# Mutating a nanobody against a glutaredoxin domain

The target was a glutaredoxin domain-containing protein from Gammaproteobacteria. The site combined exposed loops with neighbouring helices and a strand, and offered aromatic, aliphatic and charged side chains as well as open backbone.

Target sequence: MPLKALALLLFSLVIADYFHLLEPRLTPNNKSVILYSTSWCRYCEQARDFFTRQNIHFIEKDIERDPIARQEYEQYHGQGVPLIVINDTLMQGFQARRFQQLYEK

Starting nanobody (VHH): QVQLQESGGGLVQAGGSLRLSCAASGSNVSNDSMGWYRQAPGKQREFVAISSDGRTYYAGSVKGRFTISRDNAKNTVYLQMNSLEPEDTAVYYCNVLVGSRFYWGQGTQVTVSA

Co-folded model of the target and the binder:
């Protein structure tokens, strides 16, 4: 592979990753999505951005500002943030591929 | 695998100052959100301060009095607590978010007498 073609390929992959151009489109459904989060949490930001890009309706509950959200989070035995609840299935943390698997199940 | 050890707690008169330290071992946490929570008797653990990606966040009750800082070379976070009030009495816990999981220290007691 010539050097210029390799450089263009690598640059294109970086741009596609940055702009989420290879991200699969999820099929909309009626599943409930709750995001237990904090205001400073990086993976909470990633989850929030992903849900917005996919037009997924979700309810966000800040476990540091809302005592009721904190109680719910503790009842789920939360171990970190984000904690995502899809109907009655728990997802600890956020990874787009794993969320898709649970959401489209 | 990360382990956190707090130090610097103690008894202090109202208006005084304390500096808490939290050293992390077992993993480099330079790129992880790291900070402080506290728990007063009979209350839920509450947020105090966090250092994340070059930014700092404070609970409203401590803003302007407490300062969080980091020394990444020592894998350590600090909490400078000034103008202490009796309401600041609590066990102070260091935490770090590695990936999406919280890791907690054992806590250090801070007692502010009137």

All structures, and every gain, loss or preservation of binding, were computed rather than measured. Numbering runs sequentially along each chain and follows no antibody scheme.

At the start, binder S33, I50, Y57, L97 and F102 surrounded target W40. CDR3 bonded to the target backbone at Q79 and V81, binder D53 paired with target R42, and framework Y37 and F47 met target E64. Each trial was compared with the best design so far, called the reference.

## Trial 1: D32N+S52A+S100G

Binder D32 (CDR1) had no steady contact, S52 (CDR2) grazed target W40, and the backbone of S100 (CDR3) bonded to target V81 and Q92. These mutations within the binding region were predicted to disfavor binding strongly. No reliable pose emerged, and the loss could not be assigned to any one of them.

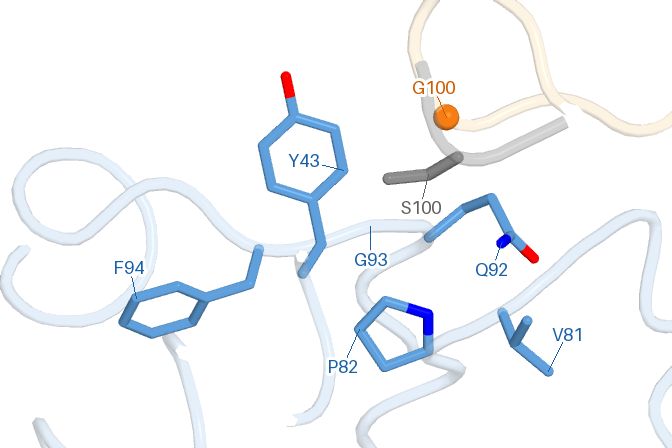
S100G overlaid on the earlier pose, with the old side chain gray, the new residue orange, and target residues including Y43, V81 and Q92 blue. These views use one predicted model apiece and draw its polar contacts as dashes; the discussion ignores those that don't recur across predictions.

## Trial 2: L97N

Binder L97 (CDR3) packed against target W40 and V81. The binder with L97N was a weaker predicted hit than the reference. N97 still touched W40 but exchanged its V81 packing for a hydrogen bond to that residue's backbone. Binder N31, S52 and S100 also gained contacts. In this arrangement, the gains apparently did not repay the lost hydrophobic contact.

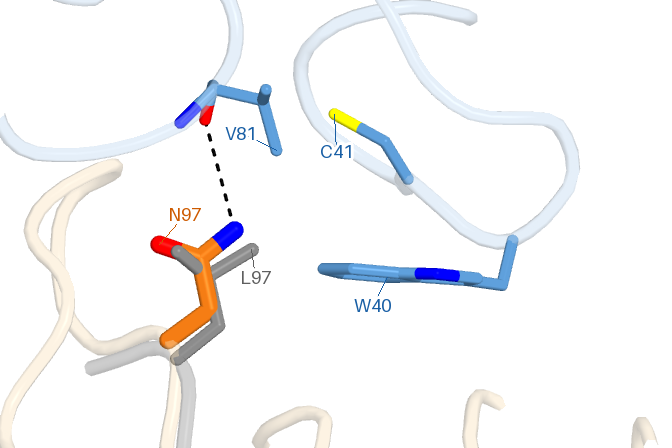
L97N beside target W40, C41 and V81.

## Trial 3: D32N

This mutation removed the charge from binder D32, which had no steady partner. Swapped into the reference, it left predicted binding essentially unaltered. N32 found no partner either, so this mutation alone was unlikely to explain trial 1. The reference stayed unchanged.

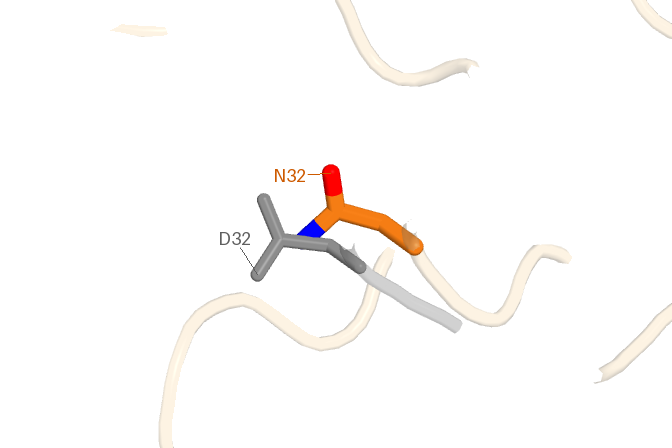
D32N, with no target residue close enough to draw.

## Trial 4: D53Q

Binder D53 (CDR2) formed a salt bridge with target R42. D53Q was computed to disfavor binding heavily, and the complex had no dependable pose. Glutamine is longer and neutral, so the starting arrangement probably relied on this charge pair.

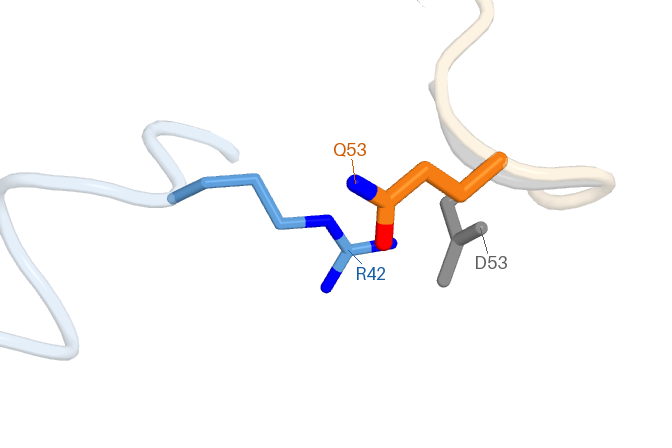
D53Q overlaid on the earlier pose, near target R42.

## Trial 5: Y57F

Binder Y57 (CDR2) rested against target W40. The Y57F binder was a comparable hit to the reference in the prediction, and was not kept. F57 preserved the packing, and binder R55 gained a salt bridge with target E45. The ring appeared sufficient here without its hydroxyl.

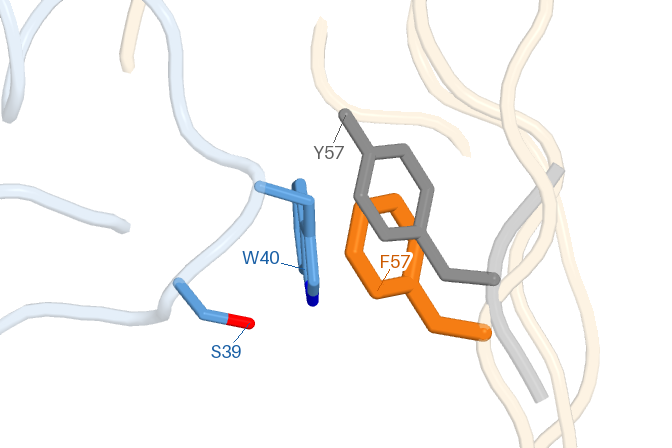
Y57F beside target S39 and W40.

## Trial 6: S52Y+S100G+F102Y

Binder S52 only brushed target W40, and S100 bonded through its backbone to target V81 and Q92. F102 (CDR3) packed on target W40, G80 and V81 and shared a backbone hydrogen bond with Q79. Together, the mutations boosted predicted binding and became the new reference.

Y52 lay against target W40, R42 and E45, hydrogen-bonding to E45 and the R42 backbone. G100 and Y102 kept the backbone bonds, although Y102 now packed only on G80. Binder S33, R45 and L97 gained contacts with target W40, R70 and C41, respectively, while Y37 and F47 left target E64. The broad reach of Y52 was a plausible cause, but this trial did not separate the mutations.

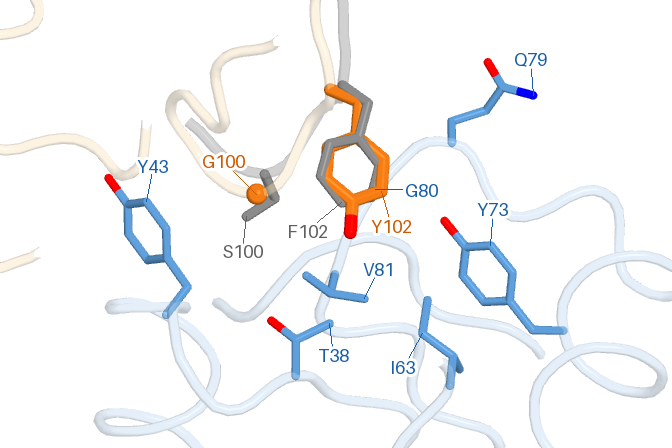
F102Y and S100G, with target residues including Y43, Q79, G80 and V81.

## Trial 7: N28I

Binder N28 (CDR1) had no steady contact with the target. N28I was predicted to favor binding and was carried forward. I28 made no steady contact either, though binder Y52 gained packing on target C41. The contacts offered no clear explanation; an indirect effect on loop shape was possible.

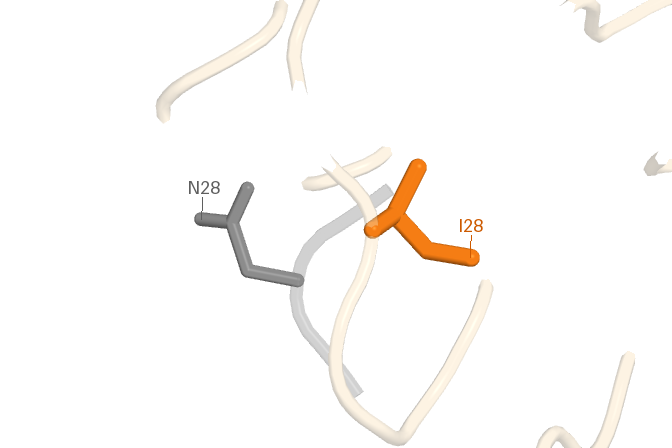
N28I, with no target residue near enough to show.

## Trial 8: Y102L

In the current reference, binder Y102 covered target Q79, G80 and V81 and bonded to the Q79 backbone. The binder with Y102L was a much weaker predicted hit, with no trustworthy pose. Branched leucine probably could not replace a flat ring lying across this glycine-containing loop.

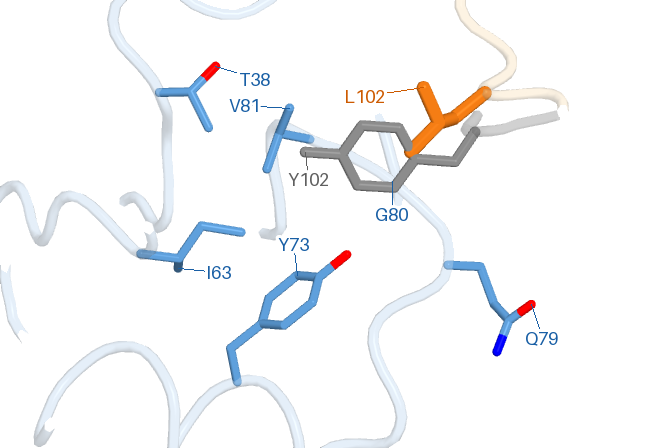
Y102L overlaid on the earlier pose, near target residues including Q79, G80 and V81.

## Trial 9: Y52S

Binder Y52 packed on target W40, C41, R42 and E45, with hydrogen bonds to E45 and the R42 backbone. Restoring serine sharply impaired computed binding. S52 merely skimmed W40 and R42. Binder L97 shifted from target C41 to W40, Y102 also reached W40, and Y37 regained its bond to target E64. This isolated reversal supported a major role for Y52, presumably because serine was too short to reach the same partners.

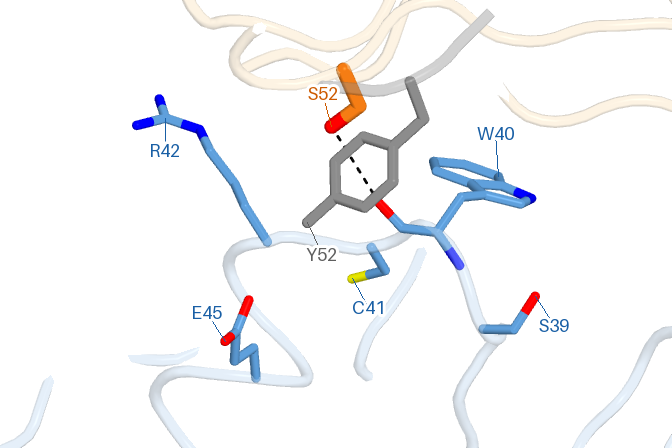
Y52S beside target S39, W40, C41, R42 and E45.

## Trial 10: I50Q

Binder I50 (CDR2) packed against target W40. I50Q strongly disfavored binding in the model. Q50 still touched W40, and binder Y37 returned to target E64, but the backbone bonds from binder R45 to target R70 and binder G99 to target Y43 disappeared. A flexible polar side chain likely seated the indole less well, shifting the wider interface.

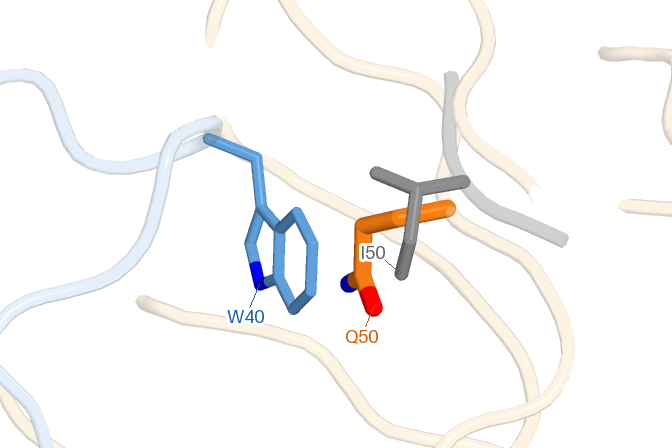
I50Q against target W40.

## Trial 11: Y52F

This mutation removed only the hydroxyl of binder Y52, the residue that spanned target W40 to E45 and hydrogen-bonded to R42 and E45. The Y52F binder was a far weaker predicted hit than the reference and lacked a reliable pose. With serine also disfavored, the position appeared to need both the ring and its polar tip.

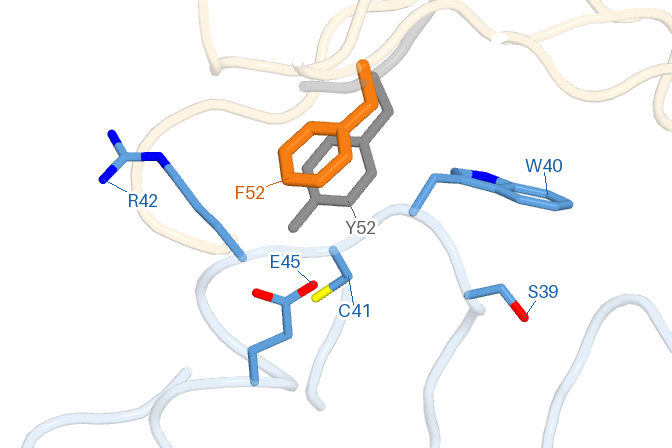
Y52F overlaid on the earlier pose, near target S39, W40, C41, R42 and E45.

## Trial 12: L97G

Binder L97 now packed on target C41, Y43 and V81. Swapped into the reference, L97G severely impaired predicted binding, and no convincing pose remained. Removing the side chain may have left a cavity and loosened CDR3.

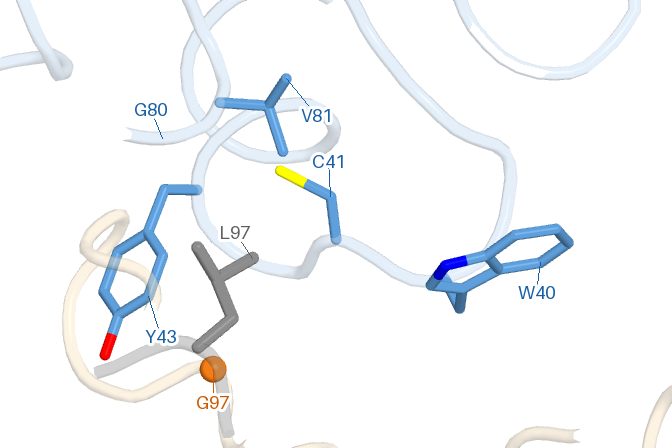
L97G overlaid on the earlier pose, near target W40, C41, Y43, G80 and V81.

## Trial 13: D32G

By this stage, binder D32 formed a salt bridge with target R42 and a hydrogen bond to target Y43. D32G was predicted to disfavor binding greatly, leaving the pose unresolved. Glycine could supply neither interaction and may have made CDR1 more flexible. The tolerance of D32N in trial 3 belonged to a design in which this residue had no partner.

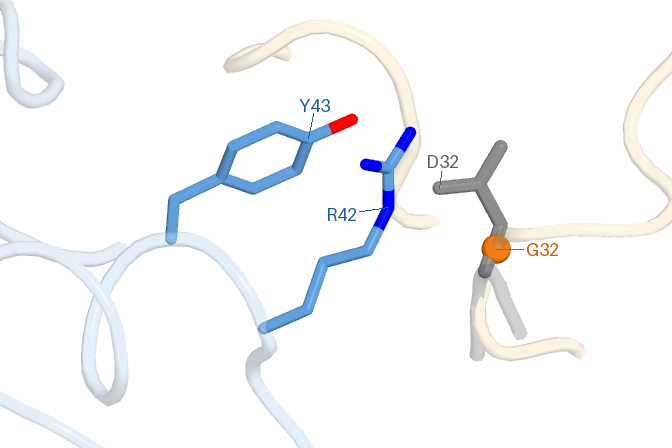
D32G overlaid on the earlier pose, near target R42 and Y43.

## Trial 14: L97N

The mutation from trial 2 was now applied where binder L97 touched target C41, Y43 and V81, but no longer W40. The binder with L97N was a stronger predicted hit and became the reference. N97 hydrogen-bonded to the V81 backbone, while binder G100 lost its own bond there.

Asparagine is close to leucine in size, so it could plausibly occupy the space that glycine left empty. Its polarity may have cost less away from W40, although the contacts did not fully explain the reversal.

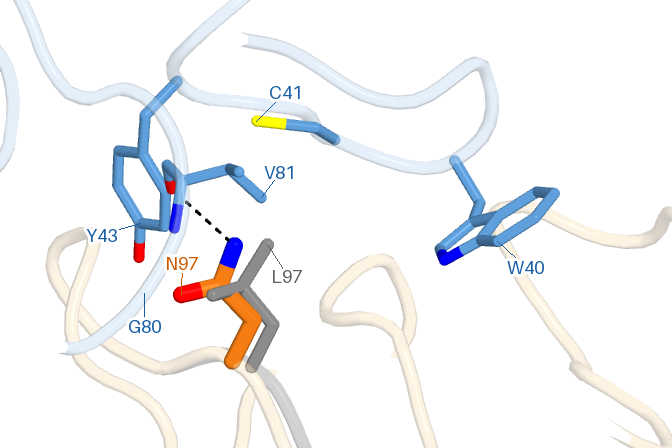
L97N among target W40, C41, Y43, G80 and V81.

## Trial 15: R101S

Binder R101 (CDR3) had only glancing contact with target Q79 and G80. The R101S change greatly impaired computed binding and gave no dependable pose. Such light contact did not account for the loss; arginine may have supported the loop's shape or the overall charge balance.

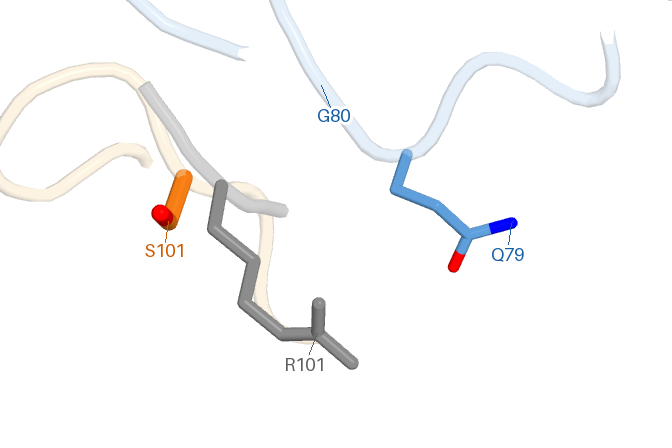
R101S overlaid on the earlier pose, near target Q79 and G80.

## Trial 16: Y102A

Binder Y102 still lay across target Q79, G80 and V81, with its backbone bond to Q79. Y102A was predicted to disfavor binding strongly, and no credible pose was found. Alanine could in principle make the same backbone bond, so this result, like Y102L, suggested that the aromatic ring held the segment in place.

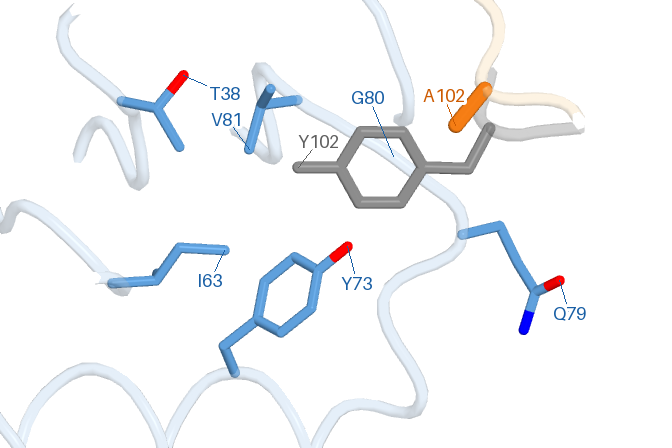
Y102A overlaid on the earlier pose, near target residues including Q79, G80 and V81.

## The final design

The best design came from trial 14 and carried N28I+S52Y+L97N+S100G+F102Y. Its predicted binding was far better than that of the start, and its interface was modelled with confidence.

Final sequence: QVQLQESGGGLVQAGGSLRLSCAASGSIVSNDSMGWYRQAPGKQREFVAISYDGRTYYAGSVKGRFTISRDNAKNTVYLQMNSLEPEDTAVYYCNVNVGGRYYWGQGTQVTVSA

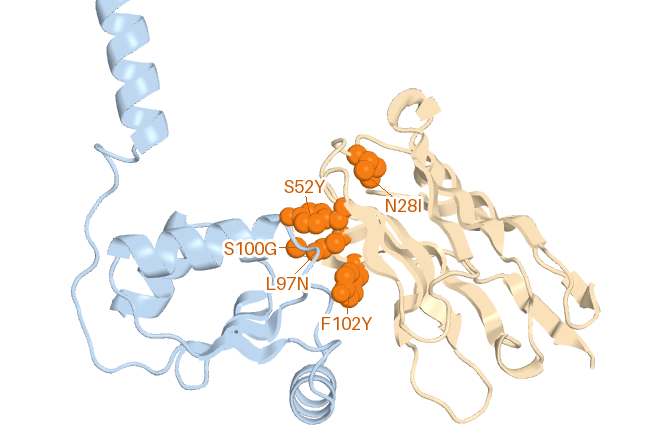
The final complex, with the target pale blue, the binder pale orange and the mutated side chains as orange spheres.

## What this target wants

The predictions favored enclosing target W40 with binder S33, F47, I50, Y52 and Y57. Position 50 preferred hydrophobic isoleucine to glutamine, and 57 accepted either ring tested. Position 52 called for tyrosine, which combined packing with hydrogen bonds to target R42 and E45.

They also favored an acidic partner for target R42: binder D53 at the start, and D32, which also bonded to target Y43, in the final design. Along target Q79 to V81, they favored backbone pairing and an aromatic ring at binder 102. Position 97 needed a side chain, with leucine preferred at first and asparagine after the interface had rearranged. I28 and R101 were favored for reasons the contacts left unclear.

The changes to avoid, by these predictions, were removing the hydroxyl or ring at 52, the ring at 102 or an engaged aspartate, and placing glutamine at 50, glycine at 97 or serine at 101.